# Fitting a helical minibinder to a Sandaracinus copper-binding protein

The binder covers a stretch of β-strand on a copper-binding protein from Sandaracinus sp., where methionines lie close to arginines, along with nearby loops and the acidic C-terminal tail.

Target sequence: MRALALVLALGSLLACEDDAPAGPDGVYTTRGRVEGVGRTALAIRHEAIPTFRDREGQVSGMGSMAMRFFYPEGLDLEGIEEGDPVELTFEVHWSGEHTLLITAIDELPAETELELAADH

The 92-residue starting binder meets this surface with its second and third helices: SVERVFRRYFRELKRELKDILENAEEEEKLELMLKAVTKQYEKTNAYADEKLAETEDDDEEDRIKELTNQAPIRLNFYYKKTKRGYLEELAQ

Structure prediction before any mutation:
Amino acid sequence: MRALALVLALGSLLACEDDAPAGPDGVYTTRGRVEGVGRTALAIRHEAIPTFRDREGQVSGMGSMAMRFFYPEGLDLEGIEEGDPVELTFEVHWSGEHTLLITAIDELPAETELELAADH
Amino acid sequence: SVERVFRRYFRELKRELKDILENAEEEEKLELMLKAVTKQYEKTNAYADEKLAETEDDDEEDRIKELTNQAPIRLNFYYKKTKRGYLEELAQ
Repeated sequence: MRALALVLALGSLLACEDDAPAGPDGVYTTRGRVEGVGRTALAIRHEAIPTFRDREGQVSGMGSMAMRFFYPEGLDLEGIEEGDPVELTFEVHWSGEHTLLITAIDELPAETELELAADH
Repeated sequence: SVERVFRRYFRELKRELKDILENAEEEEKLELMLKAVTKQYEKTNAYADEKLAETEDDDEEDRIKELTNQAPIRLNFYYKKTKRGYLEELAQ
């Protein structure tokens, strides 16, 4: 009697998953310094990200470096200027149109000290 | 060909990391490998900045920006893999 109920529940879960859209391959929050504000992307020198995963899903880490993060239309960038320390959340999409996509960004206090030479 | 330049820069890092592992003093290898990849990050970003400053078409600009994301990520993954392999050999 309990075994039968478990089998039916598992079957239902599998059927419900078929239409789910694909999510991002990774989501990370890091800090950095804005080095440029472009029309579609920000150049940000970010702190090391020790949890960063490679395309195979293995943790590789990422050292501090400047990268270009795309941002969606409508992301609030008011007050974000070159030289600013920021905290950002971004998605990784290995097969997407934009590999690095910002989903949130906030200014940090101007005196924030960043660790931009770290290797992880 | 921006892609060709980025492939050349990647090959340069591969050769330099190989040279460090084969020829440098053991006490210096980790420091030299980090300096090598850092130099290559900066070289890659400088080239990207140059090409973006030359580009007037919005679609081409965005295409170049995407390529310039992938190049330093690829350098990072190769560096991390090379460093991990070296450290694992030392532990054996």

All structures and binding effects here are computed predictions, not laboratory measurements. Each round makes a mutation in the template, the best design so far, and is compared with it.

## The strand and the tail

What does N45E do to a binder asparagine that hydrogen-bonds to the backbone of the target's A66? Predicted affinity increases, and the mutation enters the template. The glutamate forms a salt bridge with the target's R45, though it also sits near the like-charged E35. Its extra reach may matter more than its charge.

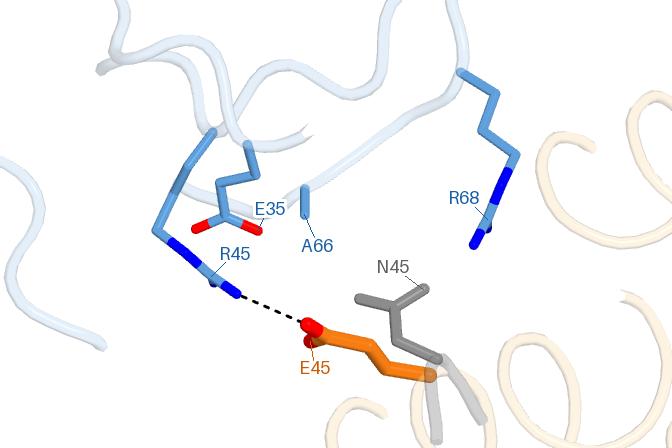
N45E near the target's E35, R45, A66 and R68, with the old side chain gray, the new one orange and target residues blue. Dashes in these pictures mark polar contacts in a single prediction; a bond that most other predictions lack is treated as absent in the text.

How does K80S affect helix 3, where the lysine only grazes the target's S60, G61 and H120? Predicted binding is unchanged, so the template stays. Serine rests against S60 and hydrogen-bonds to its backbone, but contacts lost elsewhere may offset this.

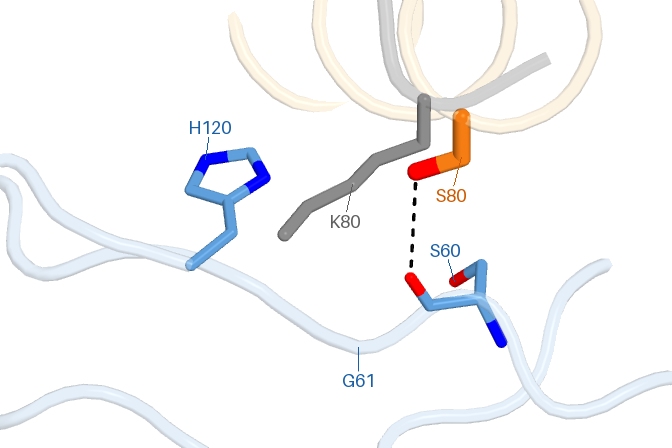
K80S beside the target's S60, G61 and H120.

## Around the target's R68

The binder's K65 hydrogen-bonds to the target's T40 and lies against R68 and F70. What happens with K65R? Predicted affinity decreases, and the mutation is dropped. Arginine makes only glancing contact, and the binder's D62 and E66 lose their packing on F70. The bulky guanidinium group probably fits poorly between the target's R39 and R68.

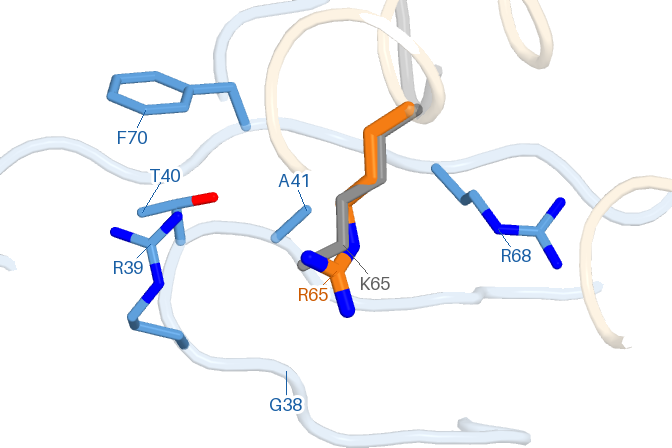
K65R among the target's R39, T40, R68 and F70.

And if that same lysine becomes glutamine, in K65Q? Predicted binding is improved, and the template takes Q65. It keeps the packing on the target's R68 and F70 and trades the hydrogen bond to T40 for one to R68. A smaller, neutral amide plausibly sits more easily beside an arginine.

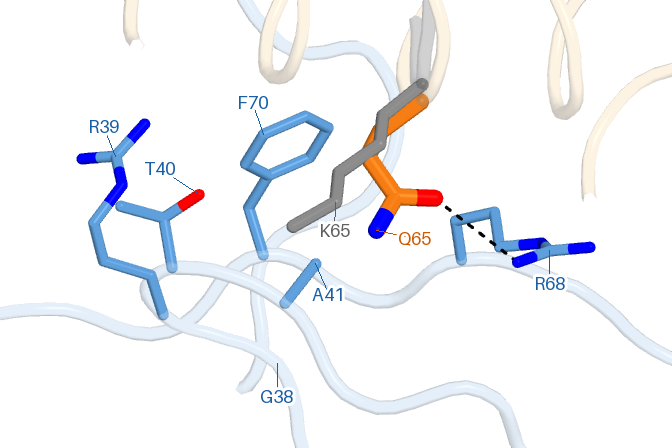
K65Q with the target's T40, A41, R68 and F70.

What comes of D49W, which replaces a binder aspartate salt-bridged to the target's R68? Predicted binding holds level, and D49 stays. Tryptophan lies against the target's E35, A43 and R68, while the binder's E45 switches its salt bridge from R45 to R68. These exchanges appear to cancel.

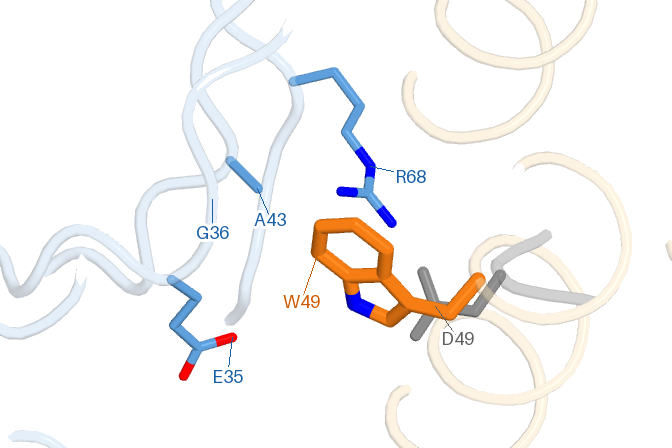
D49W near the target's E35, A43 and R68.

## The methionine patch and its flanks

The binder's P72 rests on the target's M67. How does P72M fare? Predicted affinity increases, and M72 joins the template. Methionine touches the target's M65 as well as M67, likely burying more hydrophobic surface. Removing a proline may also steady helix 3.

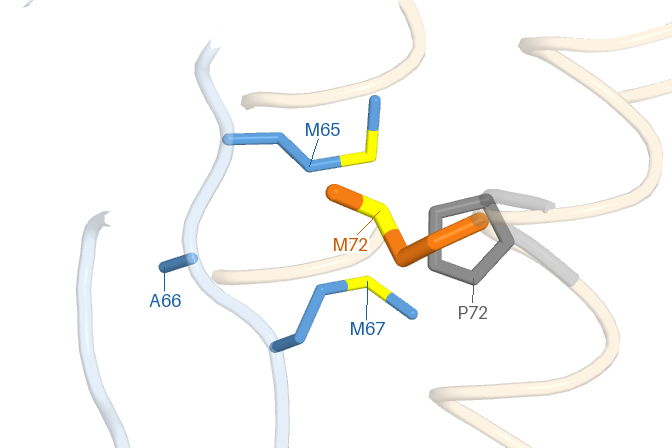
P72M over the target's M65, A66 and M67.

Does L34F matter, where the binder's leucine leans on A118 and D119 of the target's tail? Predicted binding is unchanged, and leucine remains. The ring touches the same residues, suggesting that extra bulk finds little more to cover.

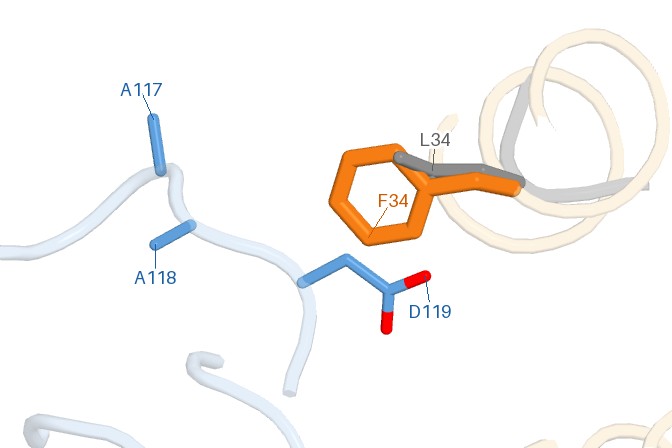
L34F beside the target's A117, A118 and D119.

What about M72F, swapping the binder methionine that covers the target's M65 and M67? Predicted affinity stays about the same, so M72 is kept. Phenylalanine covers both and adds A66, while the binder's Q65 loses its hydrogen bond to R68. Either large hydrophobic side chain seems to serve.

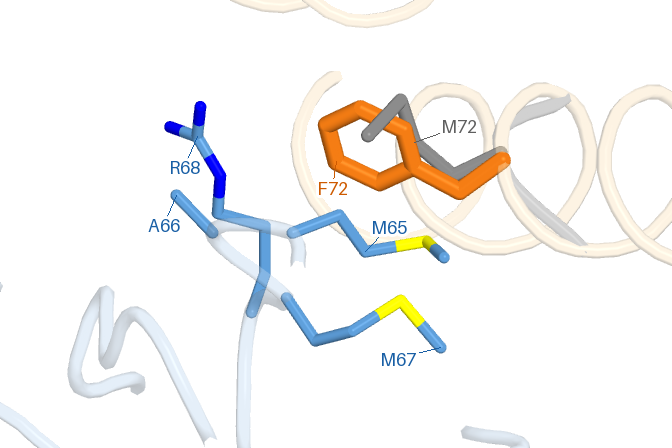
M72F over the target's M65, A66, M67 and R68.

With M72 in the template, how does D49W play out against the aspartate's salt bridge to the target's R68? Predicted binding is again unchanged, and the aspartate stays. Tryptophan settles on the target's E35, A43 and R68 as before, so packing can apparently stand in for the charge pair.

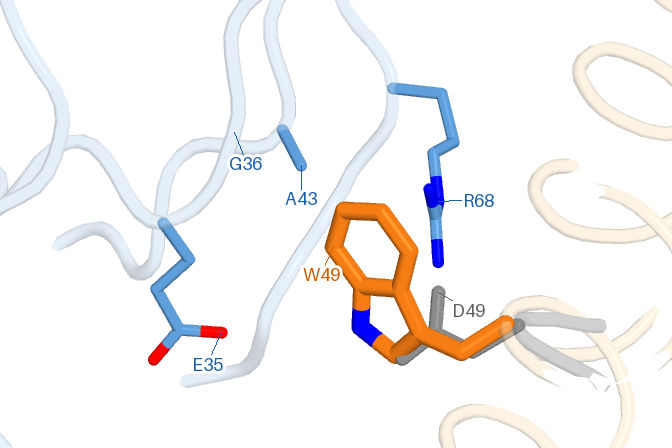
D49W with the target's E35, G36, A43 and R68.

## The loops and the polar rim

The binder's K83 forms a salt bridge with the target's D119. What does K83R change? Predicted affinity barely moves, and the template keeps lysine. Arginine makes the same bridge, so either positive residue seems adequate.

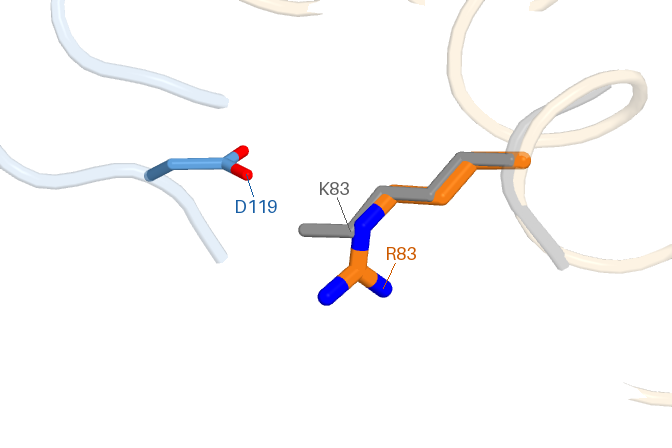
K83R next to the target's D119.

How does F77M affect a binder ring nestled against the target's F52, D54, S60 and W94? Predicted binding is unchanged, and F77 remains. Methionine holds on to F52 and D54 only, which suggests that the other ring contacts contribute little.

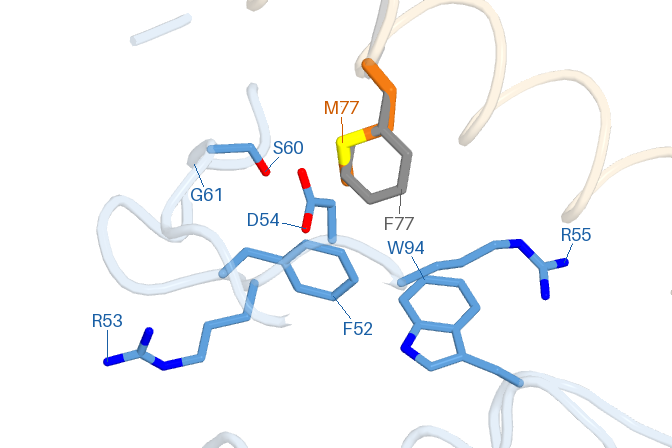
F77M among the target's F52, D54, S60 and W94.

The binder's Q65 now lies against the target's A41, R68 and F70 and hydrogen-bonds to R68. What follows from the reversal Q65K? Predicted affinity is about the same, and Q65 stays. Lysine still packs on R68 and F70, without the hydrogen bond. Glutamine's earlier advantage may therefore depend on its surroundings, and the contacts don't explain the difference.

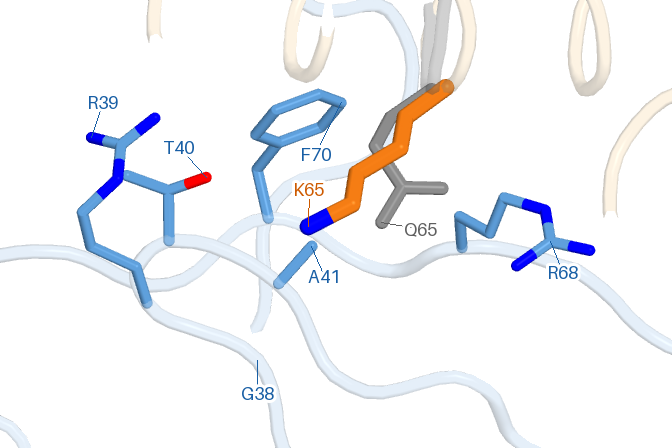
Q65K near the target's A41, R68 and F70.

What does E45Q do to a binder glutamate that pairs with the target's R45, touches A66 and hydrogen-bonds to its backbone? Predicted binding is unchanged, so E45 is retained. Glutamine preserves the A66 contacts and replaces the salt bridge with a hydrogen bond to the target's R68. A polar side chain of this length appears sufficient, charged or not.

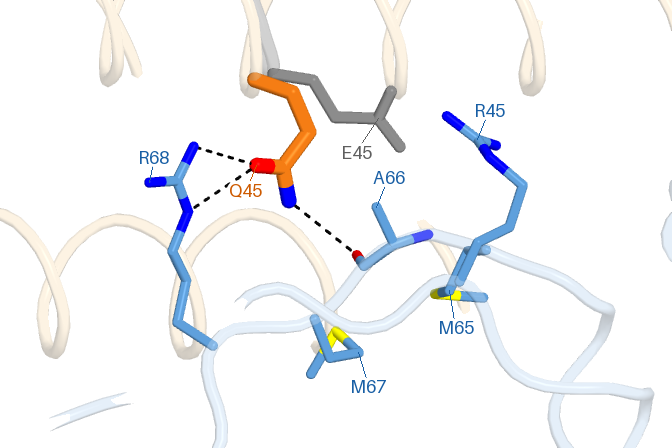
E45Q with the target's R45, A66 and R68.

Back at the binder ring touching the target's F52, D54, S60 and W94, how does F77I compare? Predicted affinity holds steady, and the template is left alone. Isoleucine reaches only D54, while the binder's R84 gains a hydrogen bond to the backbone of the target's V59, perhaps compensating.

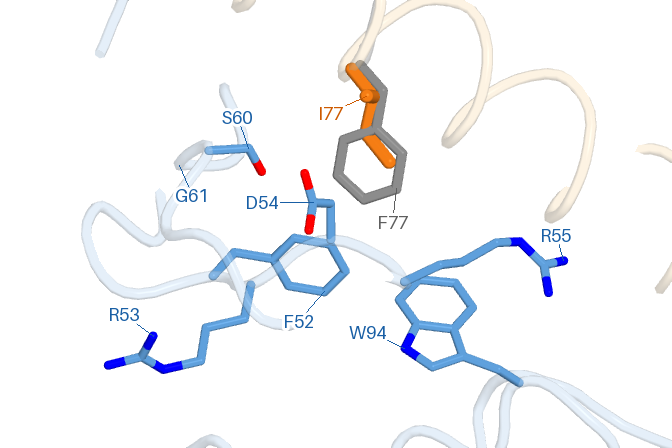
F77I among the target's F52, D54, S60 and W94.

In this template, K80 touches the target's G61 and M62, pairs with D119 and hydrogen-bonds to the H120 backbone. What is the effect of K80L? Predicted binding is unchanged, and lysine stays. Leucine keeps only G61, and the binder's R84 picks up the backbone of the target's S60. The lysine's links to the tail look dispensable.

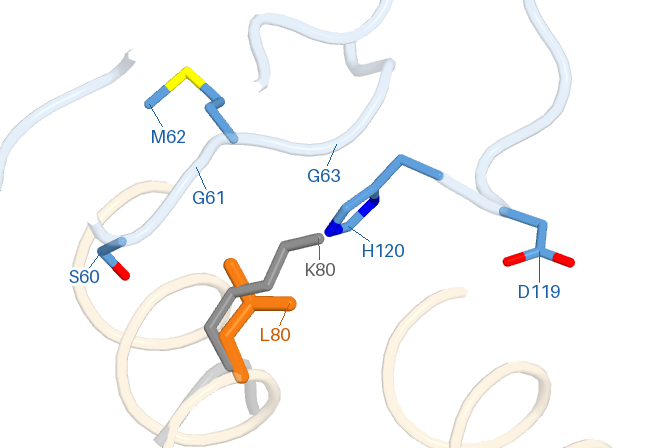
K80L near the target's G61, M62, D119 and H120.

The binder's Q70 just brushes the target's T99. Does Q70E make a difference? Predicted affinity is essentially unchanged, and glutamine is kept. The glutamate finds no lasting partner on the target, probably because it sits at the interface's margin.

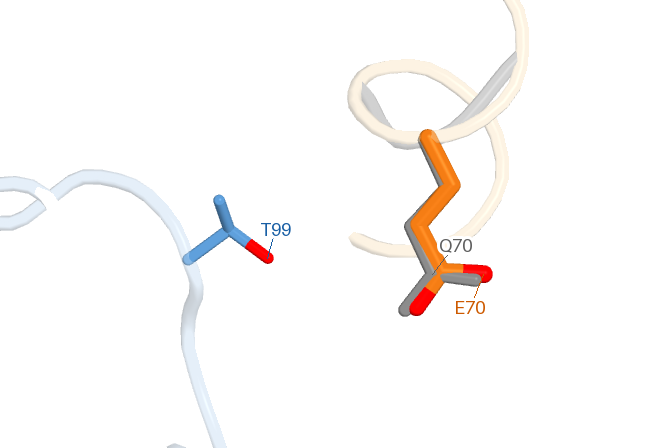
Q70E beside the target's T99.

## What this surface wants

The best design is N45E+K65Q+P72M, with a confidently modelled interface and a large gain in predicted binding over the start.

Its sequence: SVERVFRRYFRELKRELKDILENAEEEEKLELMLKAVTKQYEKTEAYADEKLAETEDDDEEDRIQELTNQAMIRLNFYYKKTKRGYLEELAQ

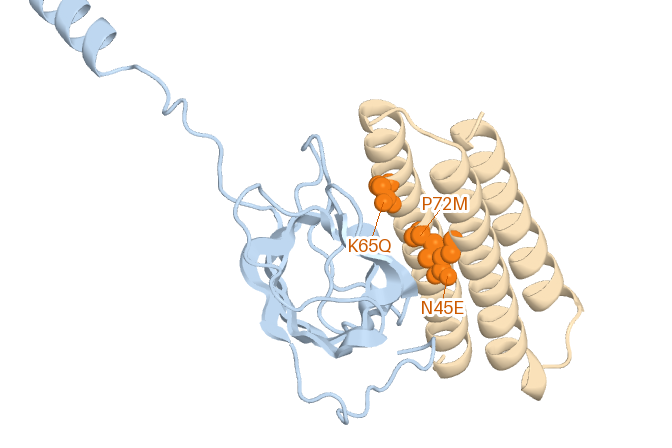
The final complex, with the target pale blue, the binder pale orange and the mutated side chains as orange spheres.

The predictions favor a large hydrophobic residue, methionine or phenylalanine, at binder position 72 to cover the target's M65 and M67. At position 45 they favor a long polar side chain, glutamate or glutamine, that reaches the target's A66 and a nearby arginine. Position 65 suits glutamine against the target's R68 and F70, though lysine does about as well in the final template.

Other modelled contacts were never directly tested. The binder's D58, E61 and D62 pair with the target's R39, while E66, N69 and N76 hydrogen-bond to its backbone, and Y41 and I73 add hydrophobic packing.

Binder positions 34, 49, 70, 77, 80 and 83 accept the substitutions tried without predicted gain or loss. The models argue against arginine at 65, and against leaving the shorter asparagine at 45 or proline at 72.